Researcher: The target is a THUMP domain-containing protein from Pyrodictiaceae, possibly just one domain of it. The site spans its N-terminal segment and nearby strands, loops and helices, and the binder is an antibody Fv.

Target: MQRLCKQLFNLIVVFEPRWGARSRVERFLSSLTRYSIFGSSQHVLFLRLYEDPFKFVEKNCEKFVNEPFLLRIIPVDIVCQPKTSMFAREACRILSEKVLEGDKIAIRVEGSIVDVDVKKKLHKLDVVNAIVASCEKKYSVDLTNPTIIVLVKSVSVYGGSQKYVAISVVRPNQIYSRNSSRLTCLSP

Starting design: VH: EVQLVQSGAEVKKPGESLRISCKGSGYTFTDDDIEWVRQMPGKGLEWMGDIIPFVSFITYSPSFQGHVTISADKSISTAYLQWSSLKASDTAMYYCARRGYDIPGVADYWGQGTLVTVSS VL: DIVMTQTPLSLPVTPGEPASISCKSSQSSLYSNYRIRRLTWYLQKPGQSPQLLIYWGSNRFSGVPDRFSGSGSGTDFTLKISRVEAEDVGVYYCQNTLNIVRTFGQGTKLEIK

The predicted pose of the binder on its target:
């Protein structure tokens, strides 16, 4: 893999780990937008939406609660191989394109990342530090009430045979989660 | 230097099959993507779809889904566009373009085009 | 799908005068305060393949004269030629390069009066 970050998929959809939930969630999403399926795992779909995935979530946030098997929708900016120097650089580039004066950032890491070069599992703080080191500009930080979030999510596609790092630079109104302890577009 | 060389012009009858090709050189083929674009006689450009050769993943424009097949052979750095049954309305110029690494997400190099004429 | 609407479709111009081409995206501009401009302009000269002119809204591709400039944000984008020359004849296309489906505008045919 020589070019390690591509727009492979632009939306992650998490649904209830129940028989029939995938079909139900697919029907629900097809009523709202057009997409192709890049891949899946046990209870996750990796989609290529034909429209802007960030605006899709903003526009449809109130409707997502109507599908109880739908747990989370995460728009994705870019998908990288798990090479820390690469995905950290891309995260900073995308953040620099989206950040506005007055923004307060947080960096959040979900899942376990095994770096392709080091060949070991990274601590979440190592990932955060790599991203901070890759950003030349210093940003205001607020871990509790950020206005913009750099979300770094480890994902497995095709039953774990292919591992990626999904990078999402999101505002609070651009991500959906039914779990109220997580950032969600429904929260004020 | 990056080049995309397409196969030659084709004259076909309705109902015949056809596969046209786009060979990339001067870069690592699997590093970049290939887009296909139709231009009907006297008309504008229409995005047909693309292929990500590294993972062999294909996206079609909704207008072309089910009407054409996009594919690639990585071993010879070649992308393909094919029809199982041509129609007169498929008469057009077809371009391939590289969606490059140097300018991410942008078609920076274009093939010379392949004219496909479908008439009885 | 995203529709890209160009105006005008035909643009006759006297040599030496400015020209302006508009491209509008059908996408909603909710939360449009991002600085992301993934819109691309191409020129197709008579009998030739399309060629890249402006990328990411305002960046000139290598070899493109500085009389060409791109601007715009949100859903509204503009290509300007400060002083049209005979070699500028052709059809200008905008393209959405943000989304997975990369829709072209209808094209603007620039001709010399």
């Amino acid at each position: 893999m020589q070019r390690l970050c591509k727009q492979l998929f632009n939306l992650i959809v998490v649904f209830e780990p129940r028989w029939g939930a995938r079909s139900r969630v697919e029907r629900f999403l097809s009523s709202l937008t057009r997409y192709s399926i890049f891949g899946s795992s046990q209870h996750v779909l990796f989609l290529r939406l034909y429209e802007d995935p960030f605006k899709f979530v903003e526009k449809n946030c109130e409707k997502f609660v109507n599908e109880p098997f739908l747990l989370r929708i995460i728009p994705v900016d870019i998908v990288c191989q798990p090479k820390t120097s690469m995905f950290a650089r891309e995260a900073c580039r995308i953040l620099s394109e989206k950040v506005l004066e007055g923004d307060k950032i947080a960096i959040r890491v979900e899942g376990s990342i095994v770096d392709v070069d080091v060949k070991k599992k990274l601590h979440k703080l190592d990932v955060v530090n790599a991203i901070v080191a890759s950003c030349e500009k210093k940003y205001s930080v607020d871990l509790t009430n950020p206005t913009i979030i750099v979300l770094v999510k480890s994902v497995s596609v095709y039953g774990g045979s292919q591992k990626y790092v999904a990078i999402s630079v999101v505002r609070p109104n651009q991500i959906y989660s039914r779990n109220s302890s997580r950032l969600t577009c429904l929260s004020p | 230097e990056v080049q995309l060389v397409q196969s030659g012009a084709e004259v076909k009858k309705p109902g015949e099959s056809l596969r046209i090709s786009c060979k990339g050189s001067g870069y690592t083929f699997t590093d970049d993507d290939i887009e296909w674009v139709r231009q009907m006689p006297g008309k504008g450009l229409e995005w047909m779809g693309d292929i990500i050769p590294f993972v062999s993943f294909i996206t079609y424009s909704p207008s072309f889904q089910g009407h054409v097949t996009i594919s690639a052979d990585k071993s010879i750095s070649t992308a393909y566009l094919q029809w199982s049954s041509l129609k007169a309305s498929d008469t057009a110029m077809y371009y391939c373009a590289r969606r490059g690494y140097d300018i991410p997400g942008v078609a920076d190099y274009w093939g010379q085009g392949t004219l496909v004429t479908v008439s009885s | 799908d995203i529709v890209m609407t160009q105006t005008p479709l035909s643009l006759p111009v006297t040599p030496g005068e400015p020209a302006s081409i508009s491209c509008k995206s059908s996408q909603s501009s909710l939360y449009s305060n991002y600085r992301i401009r993934r819109l691309t302009w191409y020129l197709q000269k008579p009998g030739q393949s399309p060629q890249l002119l402006i990328y990411w809204g305002s960046n000139r591709f290598s070899g493109v004269p500085d009389r060409f400039s791109g601007s715009g944000s949100g859903t509204d984008f503009t290509l300007k030629i400060s002083r049209v020359e005979a070699e500028d004849v052709g059809v200008y296309y905008c393209q959405n390069t943000l989304n997975i489906v990369r829709t072209f505008g209808q094209g603007t045919k620039l001709e010399i009066k």

How should I read the results?

Modeller: Both the structures and the binding effects are predictions from modelled interfaces, not measurements. Numbering is sequential along each chain. Binder residues are marked VH or VL, and all others are the target's. Each design is made from, and compared with, the best so far, called the baseline.

Researcher: What do VH Asp33→Glu, VH Ile52→Gly and VL Tyr34→Ile do together?

Modeller: Predicted affinity is much lower. In the baseline, VH Asp33 forms a salt bridge with target Lys6, VH Ile52 rests against Lys6 and Leu8, and VL Tyr34 lies against Lys98. Lengthening the acid and removing packing surface may disrupt these contacts, but the variant cannot be placed reliably, and no edit can be singled out.

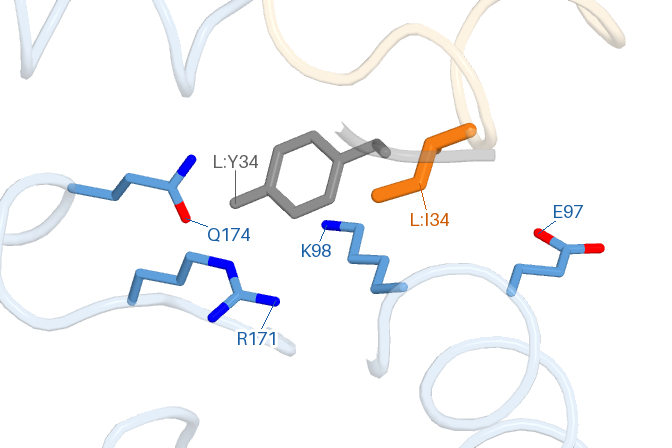
VL Tyr34→Ile overlaid on the earlier pose, with the old side chain gray, the new one orange, and target Glu97, Lys98, Arg171 and Gln174 blue. Dashes in these pictures mark polar contacts in a single prediction; some don't hold up in repeat predictions, and the text doesn't count them.

Researcher: And VH Tyr101→Arg with VL Leu30→Phe and VL Arg38→Ser?

Modeller: This design is predicted to bind far more weakly. Its binding position is uncertain, but it puts a positive charge where VH Tyr101 meets target Arg3 and removes the salt bridge from VL Arg38 to Glu97. Either could contribute, as could extra bulk at VL Leu30, which only grazes Lys55 and Glu58.

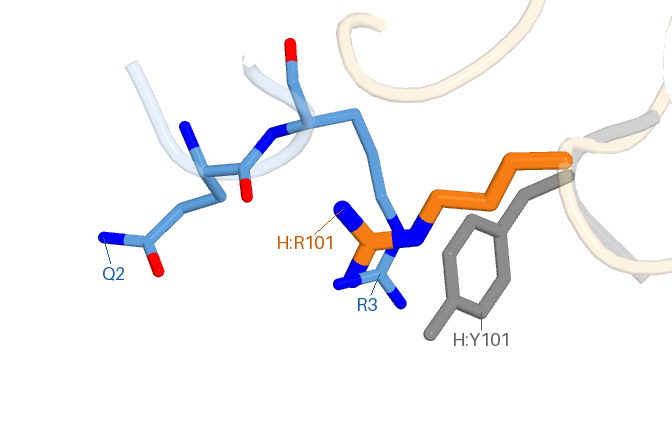
VH Tyr101→Arg overlaid on the earlier pose, with target Gln2 and Arg3.

Researcher: What about VH Phe54→Trp, in CDR-H2?

Modeller: The predicted effect is negative. The phenylalanine just brushes target Met1. A larger ring may fit poorly, though there is no dependable structure to confirm that.

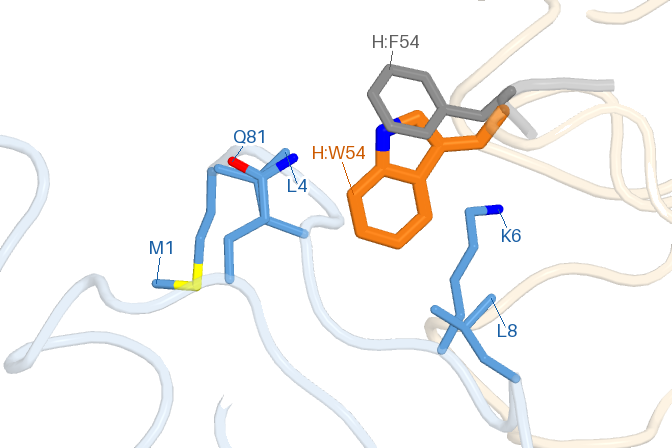
VH Phe54→Trp with target Met1, Leu4, Lys6 and Leu8.

Researcher: How does VL Ile36→Glu fare, in CDR-L1?

Modeller: It is expected to be a weaker binder. The isoleucine has no stable contact to lose, and the variant's placement is unclear. An acid may be unwelcome near target Glu97.

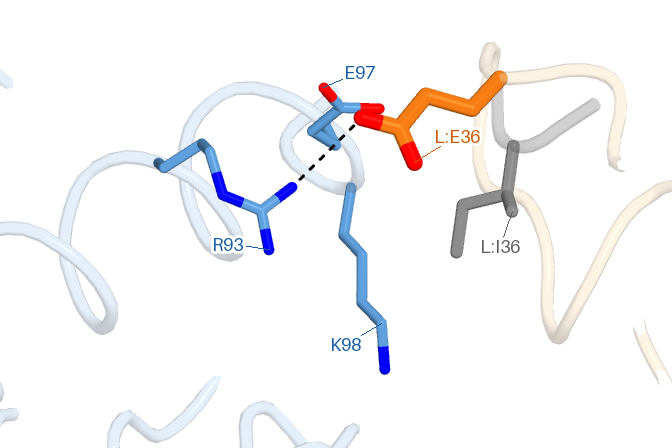
VL Ile36→Glu with target Arg93, Glu97 and Lys98.

Researcher: And VL Ile100→Glu, in CDR-L3?

Modeller: Predicted affinity is far lower. The isoleucine packs against target Arg48. Glutamate could in principle pair with arginine, but no reliable complex emerges, suggesting that nonpolar packing matters more here.

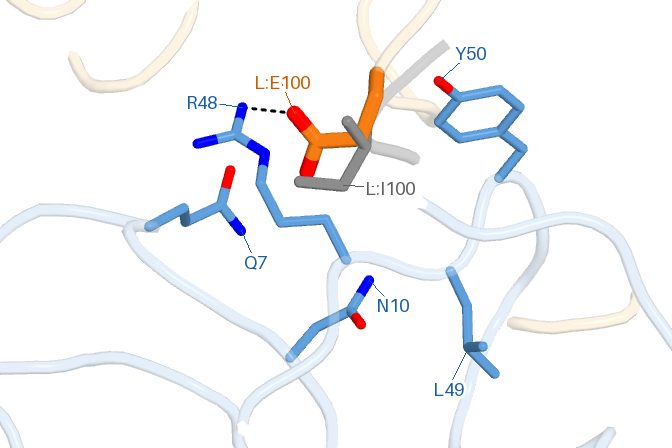
VL Ile100→Glu with target Arg48, Leu49 and Tyr50.

Researcher: What happens next door, with VL Val101→Pro?

Modeller: It is predicted to bind much more tightly and becomes the baseline. Valine sits against target Tyr50, whereas proline only skims Arg34, and the Fv shifts. VH Asp50 gains a salt bridge to Arg48, VH Thr59 packs against that arginine, and VH Phe57 reaches Ser36. VL Gln27 and VL Ser28 lose Lys55, and VH Pro62 loses Tyr50. Proline restricts the backbone, so the benefit may come from how the whole binder sits.

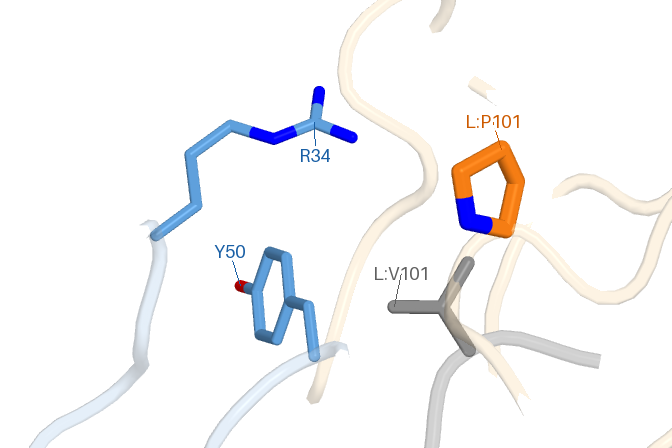
VL Val101→Pro with target Arg34 and Tyr50.

Researcher: What does VL Tyr31→Arg do in CDR-L1?

Modeller: Predicted affinity is lower, so tyrosine stays. Its ring lies against target Asp52 and Phe54. Arginine instead forms a salt bridge with Asp77 but approaches the positive Lys98, while VL Ser32 gains contacts with Lys55 and Glu58. Lost packing and repulsion may outweigh those gains in this setting.

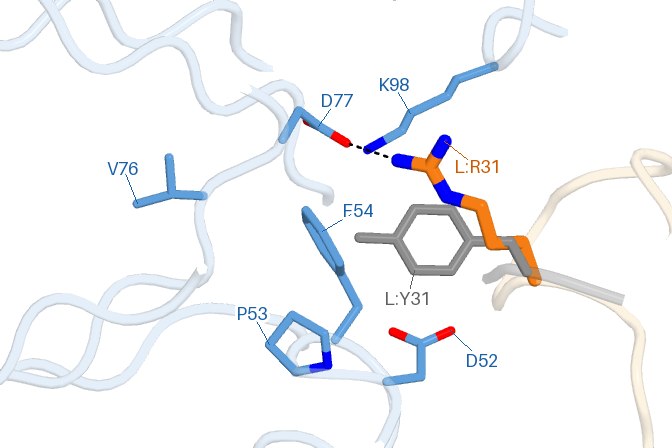
VL Tyr31→Arg with target Asp52, Phe54, Asp77 and Lys98.

Researcher: Suppose VL Tyr31→Arg comes with VH Tyr101→Asp and VL Asn33→Gly?

Modeller: The predicted effect is positive, and all three carry forward. In CDR-H3, VH Asp101 rests against target Arg3, replacing the tyrosine's contacts with Lys6 and Gln7. VL Arg31 hydrogen-bonds to Gln7, and VL Gly33 gives up most of the packing against Lys98. Neighbouring CDR-L1 residues gain contacts with Lys55, Asp77 and Glu97. An acid plausibly suits the basic N-terminal segment, and glycine may let its loop adjust, but the credit cannot be divided.

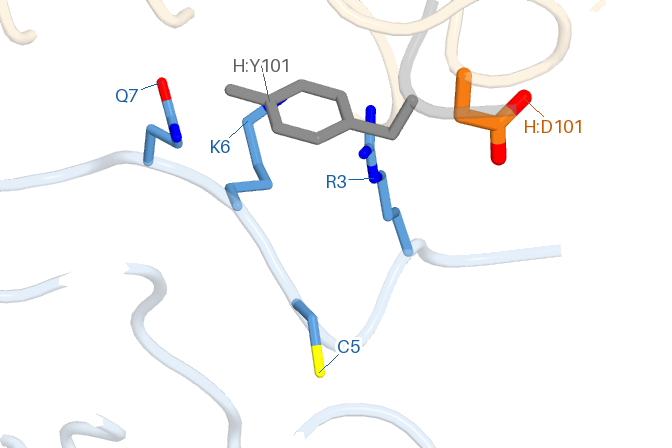
VH Tyr101→Asp with target Arg3, Cys5, Lys6 and Gln7.

Researcher: What about VL Ile36→Arg?

Modeller: It is expected to be a stronger binder and is kept. The isoleucine now lightly touches target Glu97. Arginine sits near the like-charged Arg93, and VL Arg35 loses contacts with Ser96 and Glu97, so the contacts do not explain the gain. Attraction toward Glu97 would, however, fit the opposite result with glutamate.

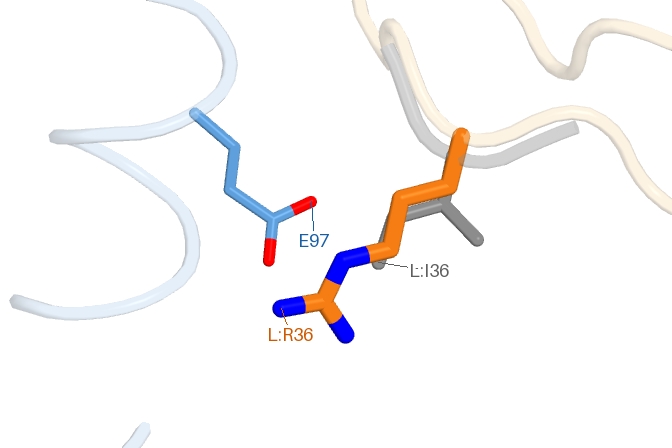
VL Ile36→Arg with target Glu97.

Researcher: And VL Arg31→Leu?

Modeller: Predicted affinity is about the same, and the baseline stands. Arginine here only grazes target Gln7 and Asp52. Leucine packs against Asp52, while VL Arg102 comes near the positive Arg48, possibly offsetting that gain.

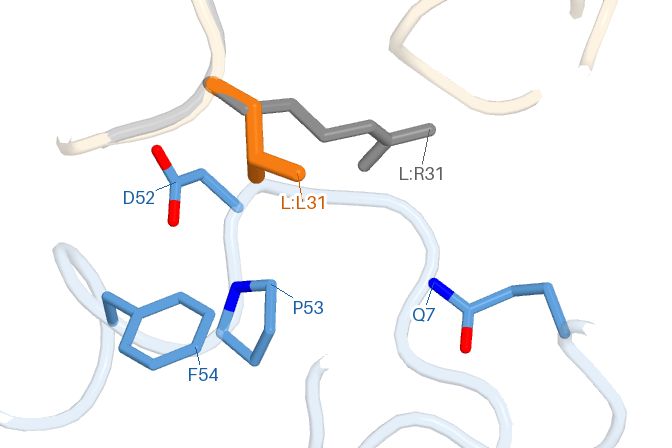
VL Arg31→Leu with target Gln7, Asp52 and Phe54.

Researcher: How do VH Asp31→Trp, VL Arg35→Phe and VL Ile100→Leu fare?

Modeller: The design is predicted to bind much more weakly and is dropped. In the baseline, VH Asp31 touches target Gln2 and hydrogen-bonds to the Arg3 backbone, while VL Arg35 brushes Glu97 and target Leu100. VL Ile100 packs against Arg48 and Tyr50, sharing a backbone hydrogen bond with the latter. Added bulk or altered branching could disturb this, but no trustworthy structure shows how.

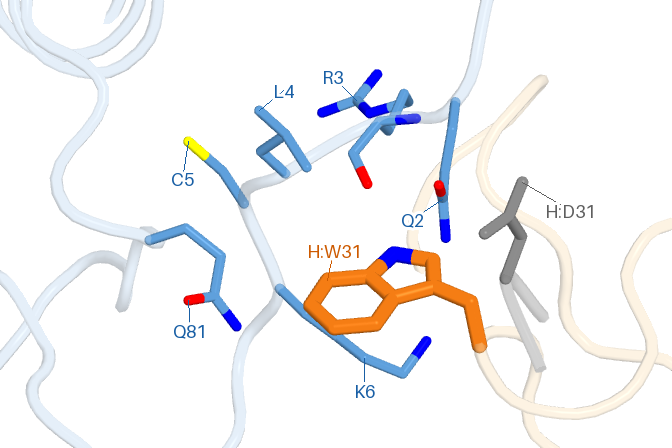
VH Asp31→Trp with target Gln2, Arg3 and Lys6.

Researcher: What about VH Asp31→Glu alone, in CDR-H1?

Modeller: The predicted effect is roughly neutral, so aspartate stays. Glutamate still touches target Gln2, and a backbone hydrogen bond to Lys6 replaces the bond to Arg3. VL Arg36 also gains a salt bridge to Glu97. Either acid seems acceptable.

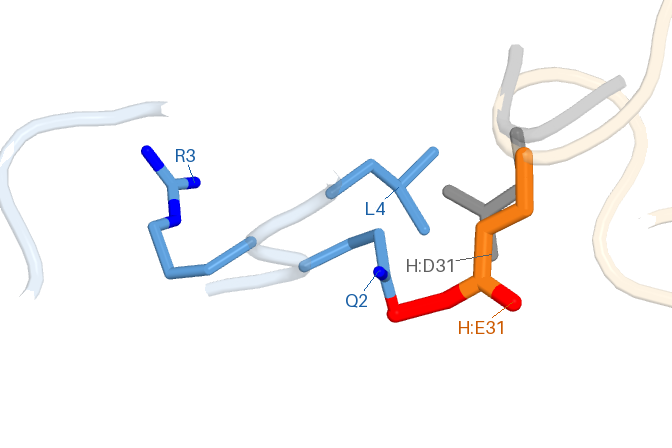
VH Asp31→Glu with target Gln2, Arg3 and Leu4.

Researcher: And VH Phe57→Met, in CDR-H2?

Modeller: That is expected to be a far weaker binder. Phenylalanine covers target Ser36, Ile37, Phe38 and Arg48, while methionine keeps only the last two. A flexible chain probably cannot replace a broad, flat ring across these strands, and the ring stays.

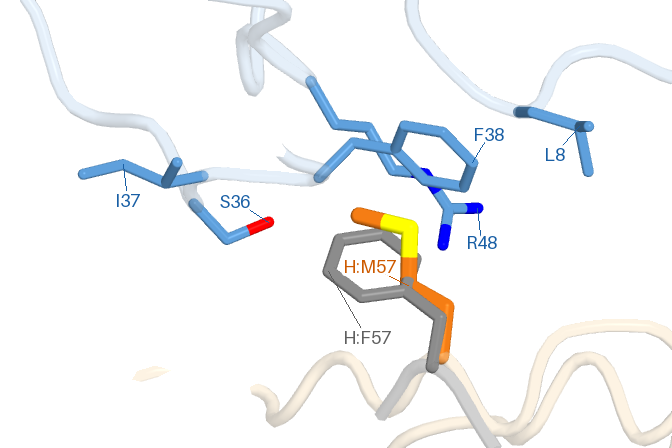
VH Phe57→Met with target Ser36, Ile37, Phe38 and Arg48.

Researcher: What comes of VH Pro104→Phe, VL Ser29→Leu and VL Arg102→Tyr?

Modeller: Predicted affinity is higher, making this the baseline. None of the old residues holds a steady contact. VL Tyr102 now hydrogen-bonds to target Arg48, VH Phe104 skims Gln7, and VL Leu29 makes no lasting contact. VH Asp31 and VL Asn99 gain packing with Arg3 and Glu51, respectively. Replacing a positive charge near Arg48 with a hydrogen-bond partner may help, though that edit is not isolated.

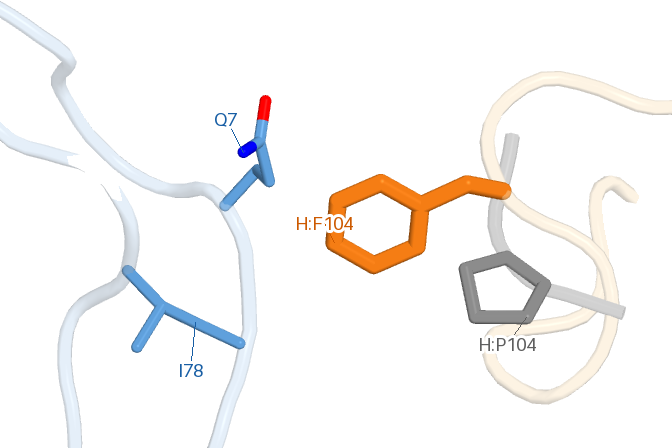
VH Pro104→Phe with target Gln7 and Ile78.

Researcher: How about VH Val55→Phe, VL Pro101→Asp and VL Tyr102→Phe?

Modeller: The predicted effect is strongly negative, and none is kept. VH Phe55 extends valine's contact with target Phe38 to Leu8, Tyr158 and Tyr164, VL Asp101 meets Tyr50, and new hydrogen bonds form elsewhere. However, Arg48 loses its bonds to VH Asp50, VH Thr59 and VL Tyr102, and VH Ile52 loses Leu8. The added contacts apparently cannot replace that network.

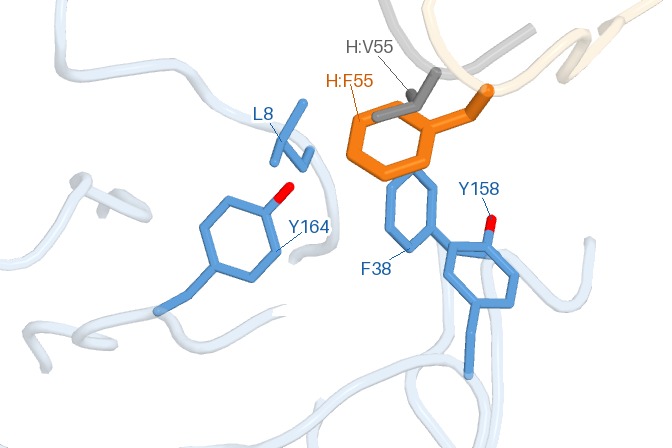
VH Val55→Phe with target Leu8, Phe38, Tyr158 and Tyr164.

Researcher: And VL Tyr102→Phe with VH Asp31→Pro and VH Asp32→Tyr?

Modeller: Predicted affinity is essentially unchanged, and the baseline stays. VH Pro31 keeps only target Gln2, VH Tyr32 loses light contacts with Arg3 and Lys6, VL Phe102 cannot hydrogen-bond to Arg48, and VH Thr59 stops packing against it. These contacts seem dispensable here, so the missing hydroxyl alone is unlikely to explain the previous result.

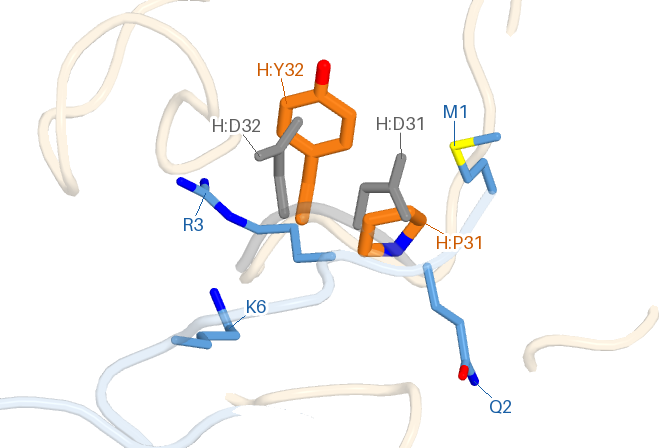
VH Asp31→Pro and VH Asp32→Tyr with target Met1, Gln2, Arg3 and Lys6.

Researcher: Which design is best overall?

Modeller: It combines VH Tyr101→Asp and Pro104→Phe with VL Ser29→Leu, Tyr31→Arg, Asn33→Gly, Ile36→Arg, Val101→Pro and Arg102→Tyr. It is predicted to bind much more tightly than the start, with a confidently modelled interface.

Final design: VH: EVQLVQSGAEVKKPGESLRISCKGSGYTFTDDDIEWVRQMPGKGLEWMGDIIPFVSFITYSPSFQGHVTISADKSISTAYLQWSSLKASDTAMYYCARRGDDIFGVADYWGQGTLVTVSS VL: DIVMTQTPLSLPVTPGEPASISCKSSQSLLRSGYRRRRLTWYLQKPGQSPQLLIYWGSNRFSGVPDRFSGSGSGTDFTLKISRVEAEDVGVYYCQNTLNIPYTFGQGTKLEIK

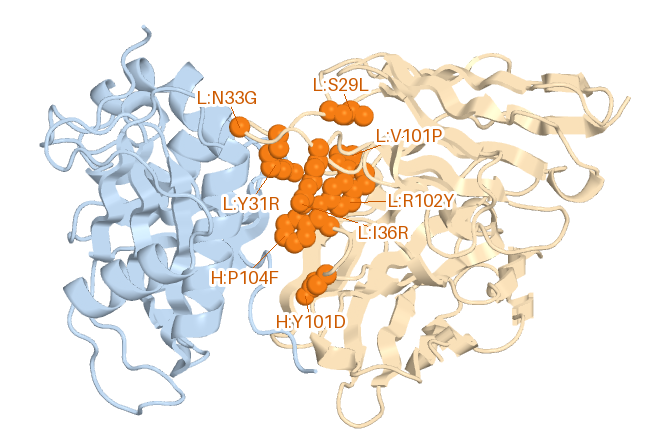
The final complex, with the target pale blue, the binder pale orange and side chains that differ from the start as orange spheres.

Researcher: What does this target want from a binder?

Modeller: The predictions favor surrounding target Arg48 and its neighbours with an aromatic ring at VH 57, isoleucine at VL 100, and polar partners in VH Asp50 and VH Thr59. Proline at VL 101 gives the clearest gain, apparently by supporting that arrangement. Tyrosine or phenylalanine seems acceptable at VL 102.

On either side, they favor complementary charge. In the final model, VH Asp33, Asp101 and Asp102 pair with target Lys6 or Arg3, while VL Arg36 pairs with Glu97 and VL Tyr34 packs along the same helix. VH 31 and VL 31 tolerate some variety.

They argue against acids at VL 36 or VL 100, methionine at VH 57, tryptophan at VH 54, and new contacts gained at the expense of the network around target Arg48.